The target is Protein yippee-like, from Pentapetalae.

Target sequence: MGRLFLVTLEGKIYSCKHCKTHLALCDDIVSKSFHCRHGKAYLFSKVANVTVGVKEDRMMMTGLHTVADIFCVKCGSIVGWTYETAHEKNQKYKEGKSVLERFKLSGPDGSSYWVSHEAQIIRSEQEEV

Starting minibinder sequence: NGPSIKAAELDVYFSKLKEAKKFEKDFKRLMRDLEEGKVTAEQFLRKLRELIKRSGAKKYFFTFEFEQ

Predicted complex (target, then binder):
């Protein structure tokens, strides 16, 4: 790809904290009640200016989901994930929607947030040196 | 009848769906054991950690807070 095209969002927006690329509209928030290992996360009905990574299966408290990480198209920072499949019937409303991790975002007023709720245990994959 | 969960987060990552589905079954069984009082909160956390390690998970994160 020789040229990067960015969608410009109009209204109250969340932007990539690192490079300020527009990622989502406040009006597209479906829920602010999501969490990630680094604090709060928001479910959006749609996001802009992201690339989609490989699919992974994640077991969450709400059941098994097939998701893909999403990355800012400009800087490559991981900003959240998108739901491909929710295996539990009551979780199907998430399919096709994306989560953005709040600490990866600059808010509509330029503010940054922090709440430390750190992971108790992280096991990285180390199969071979 | 078991310990009450005040708050919980779980995120266990798999690259193979078959492993994820086996973990789902085993985790649901462990949750039932907790709810029925067959394991204490400490035993639950220990068993969960062991289950994750045996599951082939790529990485994981969990937090459990209990009232009792």
């Amino acid at each position: 790809m020789g040229r990067l095209f960015l969608v410009t969002l109009e209204g109250k927006i969340y932007s990539c904290k690192h490079c300020k690329t527009h990622l989502a509209l406040c009006d597209d928030i479906v829920s602010k009640s999501f969490h990630c290992r680094h604090g709060k996360a928001y479910l959006f009905s749609k996001v802009a200016n992201v690339t989609v990574g490989v699919k992974e299966d994640r077991m969450m408290m709400t059941g098994l989901h097939t998701v893909a990480d999403i990355f800012c198209v400009k800087c490559g920072s991981i900003v959240g994930w998108t739901y491909e499949t929710a295996h539990e019937k009551n979780q199907k409303y998430k399919e096709g929607k994306s989560v953005l991790e709040r600490f990866k975002l600059s808010g509509p007023d330029g503010s940054s947030y922090w709440v430390s709720h750190e992971a108790q245990i992280i096991r990285s994959e180390q199969e071979e040196v | 009848n078991g310990p009450s969960i005040k708050a919980a987060e779980l995120d266990v990552y798999f690259s193979k769906l078959k492993e994820a589905k086996k973990f789902e079954k085993d985790f649901k069984r462990l949750m039932r054991d907790l709810e029925e009082g067959k394991v204490t909160a400490e035993q639950f956390l220990r068993k969960l950690r062991e289950l994750i390690k045996r599951s082939g998970a790529k990485k994981y994160f969990f937090t459990f807070e209990f009232e009792q």

All structures and binding effects described here are computed predictions, not measurements.

Problem: The binder's Tyr60, on its second strand, only grazes the target's Ile121 and Ile122. What does Tyr60His do?

Solution: The modelled interface improves, and the mutation is kept. The binder shifts on the target, but His60 makes no lasting contact, so the contacts do not explain the gain.

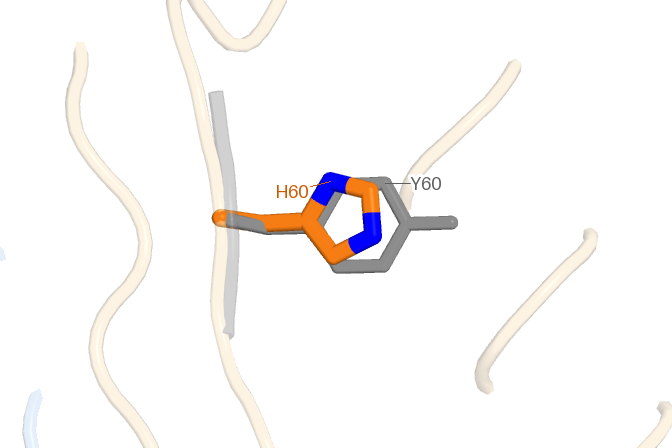
Tyr60His, with the old binder laid onto the new pose: the old side chain is gray, the new one orange, and target residues, blue in other close-ups, are too distant to draw. Dashes in these pictures mark polar contacts in a single prediction; the text follows the consensus of the predictions, so the two can differ.

Problem: Further along that strand, Phe64 rests against the target's Met61. How does Phe64Asp fare?

Solution: The mutant is predicted to bind far worse and is dropped. It has no reliable placement on the target, probably because a short, charged side chain is a poor partner for greasy methionine.

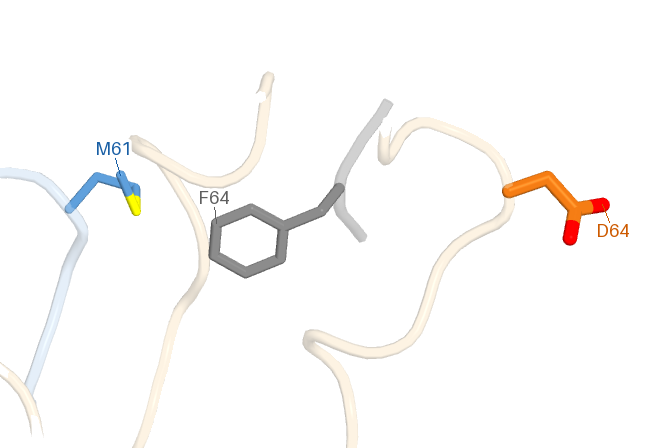
Phe64Asp laid onto the earlier pose, with target Met61.

Problem: Lys21, on the binder's first helix, lightly brushes the target's Leu64 and His87. What follows from Lys21Leu?

Solution: The result is a far poorer predicted binder, so lysine stays. No convincing bound arrangement emerges, a loss that the faint original contacts do not explain.

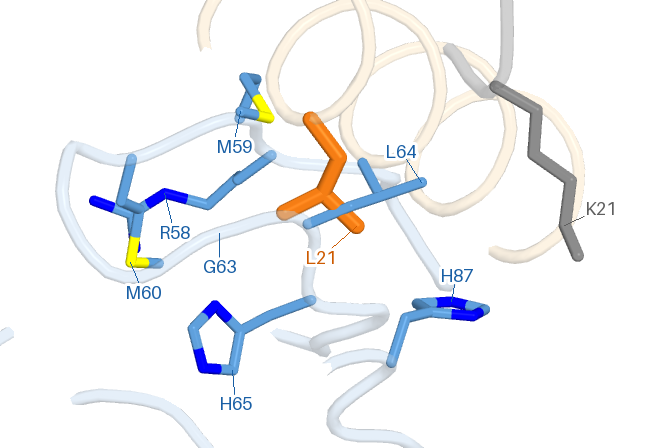
Lys21Leu laid onto the earlier pose, with target residues including Leu64 and His87.

Problem: On the same helix, Glu24 lies against the target's Met59 and near the like charge of its Glu88. What happens with Glu24Met?

Solution: This mutant is far inferior by the score and is set aside. Its position on the target becomes uncertain. Removing a repulsion looks attractive on paper, but the glutamate apparently contributes something that outweighs it.

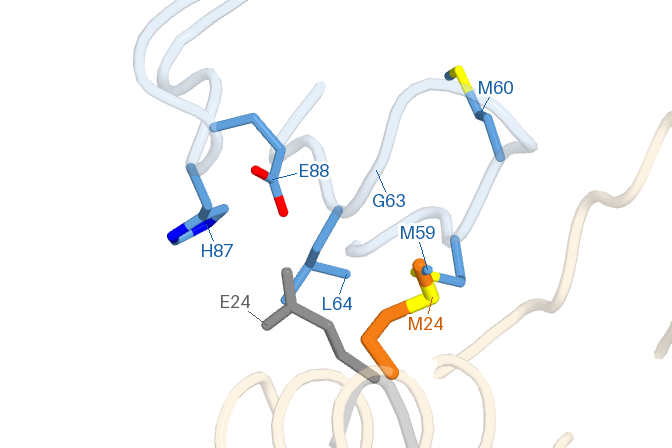
Glu24Met laid onto the earlier pose, with target residues including Met59 and Glu88.

Problem: Phe64Tyr adds a hydroxyl to the binder ring that meets the target's Met61. What is the effect?

Solution: The modelled interface deteriorates sharply, and Phe64 remains. Tyr64 leaves Met61 and only skims the target's Arg123 and Glu125, while binder Phe61 and Thr63 pick up target Gln126 and Ser124, respectively. Together with the aspartate result, this suggests that the position needs a fully nonpolar side chain.

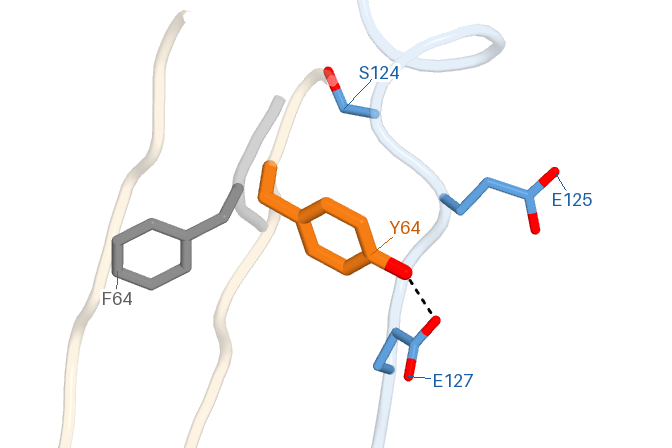
Phe64Tyr, with the old binder laid onto the new pose, and target Ser124, Glu125 and Glu127.

Problem: Glu9, on the binder's first strand, makes only glancing contact with the target's His35 and Met61. How does Glu9Tyr compare?

Solution: It is predicted to bind better and joins Tyr60His in the best design so far. Tyr9 lies against the target's His35, Cys36 and Arg37 and hydrogen-bonds to the Arg37 backbone. A broad ring with a polar tip seems to suit a patch that glutamate hardly used.

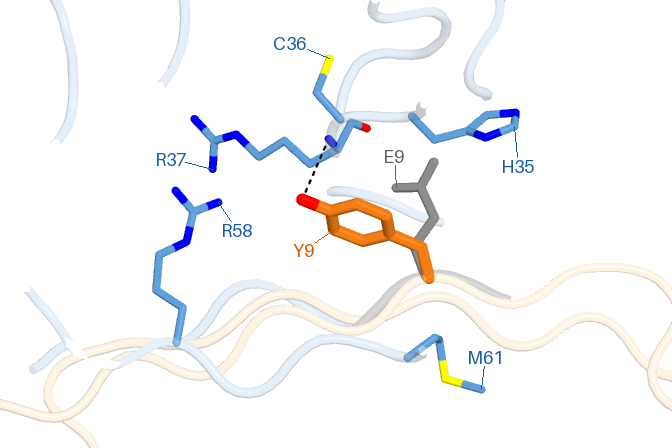
Glu9Tyr, with the old binder laid onto the new pose, and target residues including His35, Cys36 and Arg37.

Problem: The binder's Glu24 still touches the target's Met59, close to its Glu88. What does Glu24Tyr bring?

Solution: The mutant is a poorer predicted binder and is not kept. Tyr24 contacts the target's Met59, Gly63, Leu64 and Glu88, hydrogen-bonding to the last. However, binder Lys28 loses its salt bridge to Glu88, and binder Leu10 loses Met59. New contacts may not repay what is disturbed elsewhere.

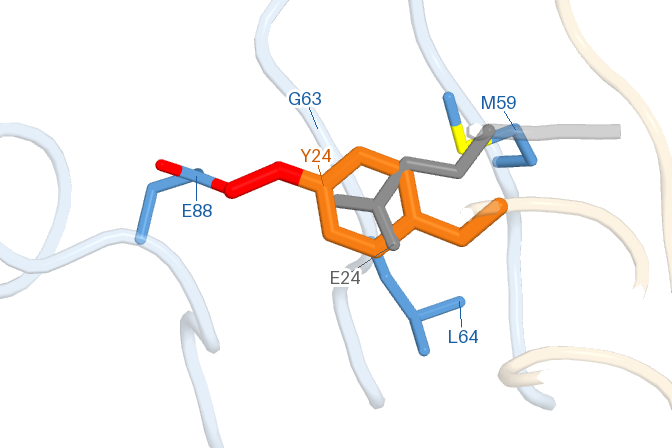
Glu24Tyr with target Met59, Gly63, Leu64 and Glu88.

Problem: Thr63, on the binder's second strand, has no consistent contact with the target. What comes of Thr63Ser?

Solution: Predicted binding is essentially unchanged, and threonine is retained. Serine finds no stable partner either, so the missing methyl group probably matters little to the interface.

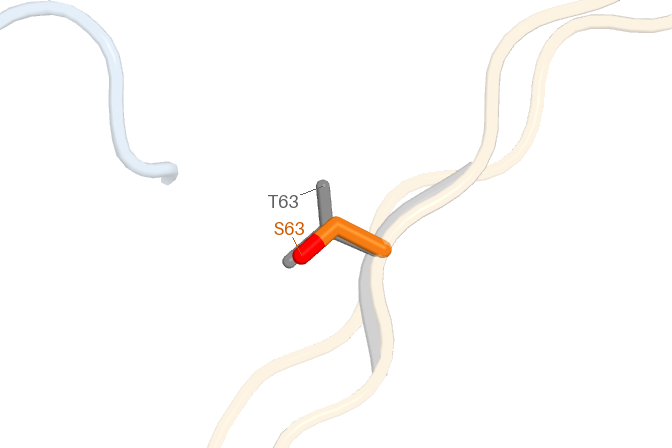
Thr63Ser, with the old binder laid onto the new pose and no target residue near enough to draw.

Problem: Asp11, on the binder's first strand, forms a salt bridge with the target's Arg58. How does Asp11Phe turn out?

Solution: Predicted binding is much worse, so aspartate stays. Phe11 settles against the target's Met60, Trp81 and Val129, and binder Phe14 gains packing with target Asp57. But the bridge is gone, along with binder Tyr13's hydrogen bond to Arg58 and binder Leu10's contacts with target Met59 and Met60. The charge pair may help align the whole strand.

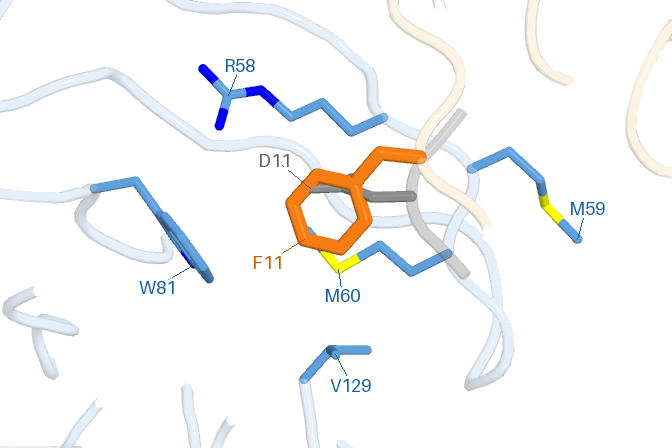
Asp11Phe with target Arg58, Met59, Met60, Trp81 and Val129.

Problem: Glu24Leu replaces the binder glutamate beside the target's Met59 and Glu88 with a branched hydrocarbon. What is the result?

Solution: The modelled interface deteriorates, and the mutation is discarded, although Leu24 still touches Met59. Methionine, tyrosine and leucine all trail glutamate, which hints that its charge or polarity is useful in a way the contacts do not reveal.

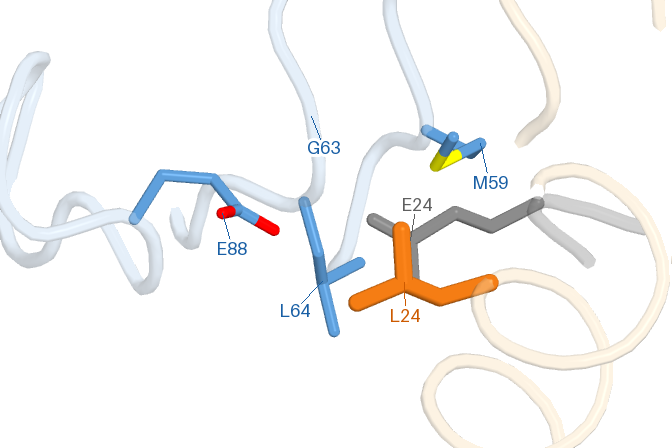
Glu24Leu with target Met59, Gly63, Leu64 and Glu88.

Problem: Phe61, on the binder's second strand, leans on the target's Arg37. What does Phe61Arg change?

Solution: The mutant is inferior by the score, leaving Phe61 in place. Arg61 puts a positive charge beside Arg37, and binder Tyr9 loses its hydrogen bond and its packing with target His35 and Cys36. Repulsion plausibly unsettles this entire patch.

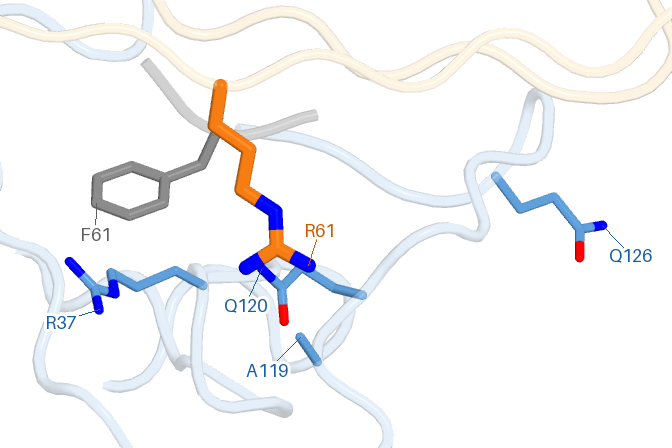
Phe61Arg with target Arg37, Ala119, Gln120 and Gln126.

Problem: Ala20, on the binder's first helix, sits against the target's Leu64. How does Ala20Asp perform?

Solution: It makes a much poorer predicted binder, and alanine is kept. The mutant cannot be placed on the target with confidence. A larger, charged group is probably hard to accommodate against leucine, especially with the target's acidic Asp57 nearby.

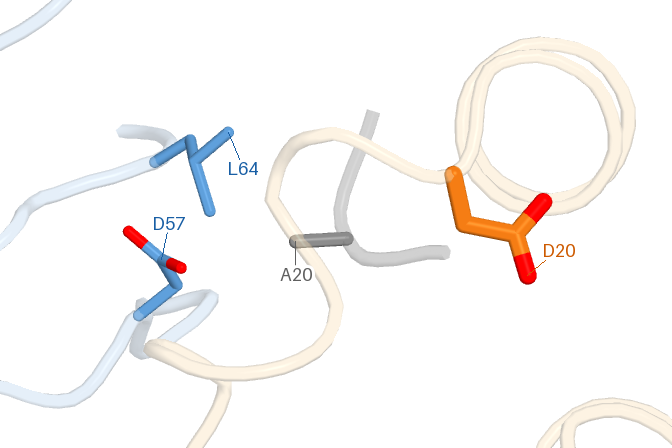
Ala20Asp laid onto the earlier pose, with target Asp57 and Leu64.

Problem: Val12, on the binder's first strand, hydrogen-bonds backbone to backbone with the target's Met59. What happens with Val12Met?

Solution: This mutant is predicted to bind worse and is dropped. Met12 keeps the bond and adds packing against Met59, but binder Leu10 loses target Met59 and Met60, and binder Tyr9 loses target His35. Compact valine, which favors strands, may hold its neighbors in position better.

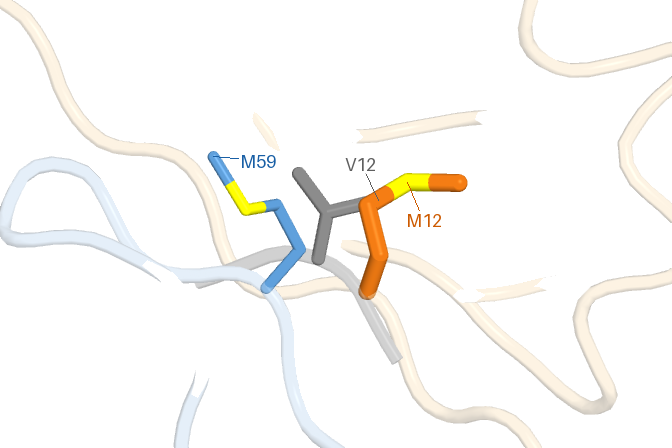
Val12Met with target Met59.

Problem: Asp11Arg reverses the charge of the binder residue paired with the target's Arg58. How does the interface respond?

Solution: The modelled interface deteriorates greatly, so Asp11 remains. The binder shifts, with Arg11 touching target Met60 and hydrogen-bonding to the backbone of target His35. Binder Phe61 gains target Glu125, while binder Tyr13 loses its hydrogen bond to Arg58. As with phenylalanine here, giving up the salt bridge is the likely cost.

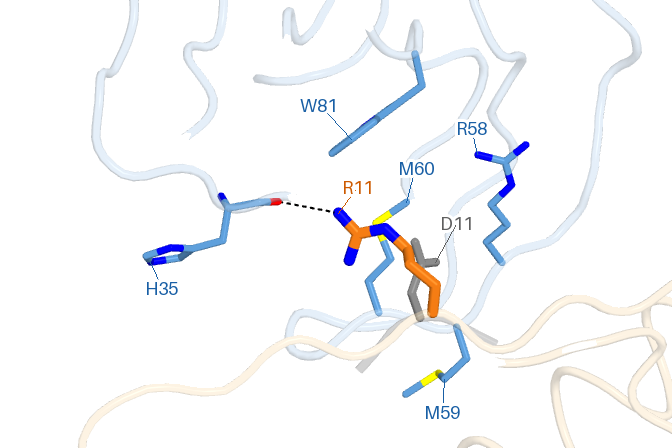
Asp11Arg with target His35, Arg58, Met59, Met60 and Trp81.

Problem: Tyr13, on the binder's first strand, lies along the target's Arg58 and hydrogen-bonds to it. What does Tyr13Arg do?

Solution: The mutant is superior by the score and becomes the best design so far. Arg13 rests against the target's Glu56 and Arg58 and forms salt bridges with its Glu56 and Asp69. These attractions appear to outweigh the like charge of Arg58.

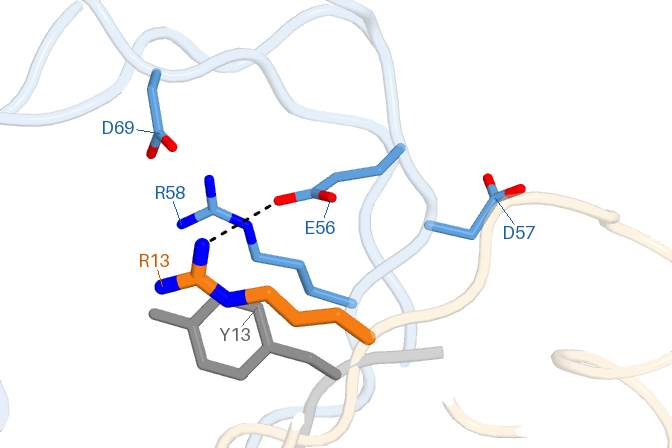
Tyr13Arg with target Glu56, Asp57, Arg58 and Asp69.

Problem: The binder's Arg13 now bridges to the target's Glu56 and Asp69, beside its Arg58. What follows from Arg13Glu?

Solution: Predicted binding worsens, and arginine stays. Glu13 pairs with Arg58 but gives up the previous bridges and sits near negative Glu56, while binder Ala20 loses contact with target Asp57. The acidic residues seem to set the preference at this mixed-charge site.

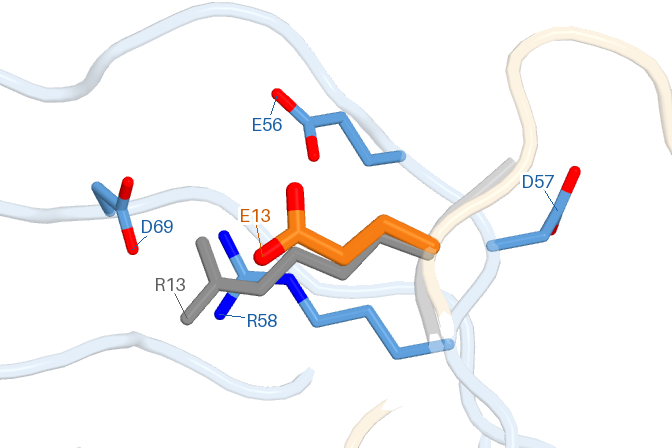
Arg13Glu with target Glu56, Asp57, Arg58 and Asp69.

Problem: Lys28, on the binder's first helix, makes a salt bridge with the target's Glu88. How does Lys28Arg compare?

Solution: The two are about level by the score, and lysine is retained. Arg28 makes the same bridge, suggesting that the positive charge matters more than the group carrying it.

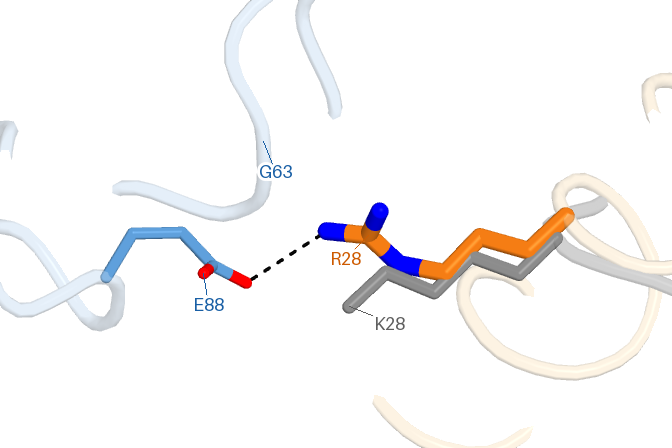
Lys28Arg with target Gly63 and Glu88.

The best design overall carries Glu9Tyr/Tyr13Arg/Tyr60His. It is predicted to bind far better than the starting design, and its interface is modelled with confidence.

Final sequence: NGPSIKAAYLDVRFSKLKEAKKFEKDFKRLMRDLEEGKVTAEQFLRKLRELIKRSGAKKHFFTFEFEQ

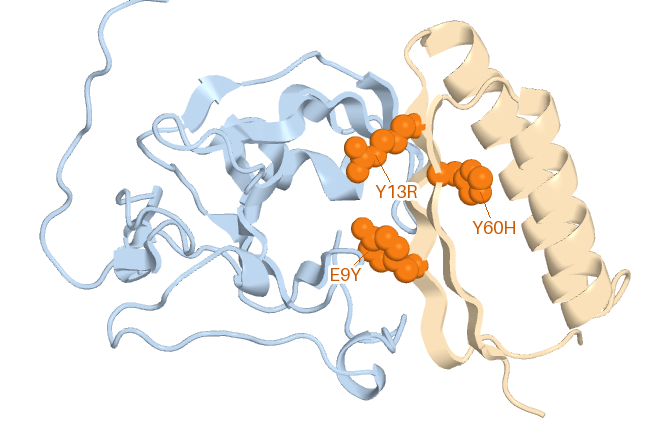
The whole final complex, with the target pale blue, the binder pale orange and the side chains of Glu9Tyr/Tyr13Arg/Tyr60His as orange spheres.

The predictions favor a binder whose first strand pairs with the target's backbone: Val12 with target Met59, Phe14 with target Asp57, and Ala8 with target Ile122. Along that strand, they prefer tyrosine at position 9 for the target's Cys36 and Arg37, aspartate at 11, compact valine at 12, and arginine at 13 for the target's Glu56 and Asp69. Asp11 pairs with target Arg58 in earlier designs, though that bridge is not evident in the final model.

Nonpolar packing surrounds this pairing. The binder's Leu10, Phe23, Phe27 and Phe64 cover the target's methionines at 59 to 61, its small Ala20 fits against target Leu64, and its Phe61 meets target Arg37. On the binder's helix, the predictions favor keeping Lys21 and Glu24, with either lysine or arginine at 28 facing target Glu88. Histidine is preferred to tyrosine at binder position 60, for no clear reason.

The changes they disfavor in the binder are polar groups at 64, negative charge at 13 or 20, positive charge at 61, a longer side chain at 12, loss of the acid at 11, and hydrophobic replacements at 21 or 24, even when the new residue adds contacts of its own.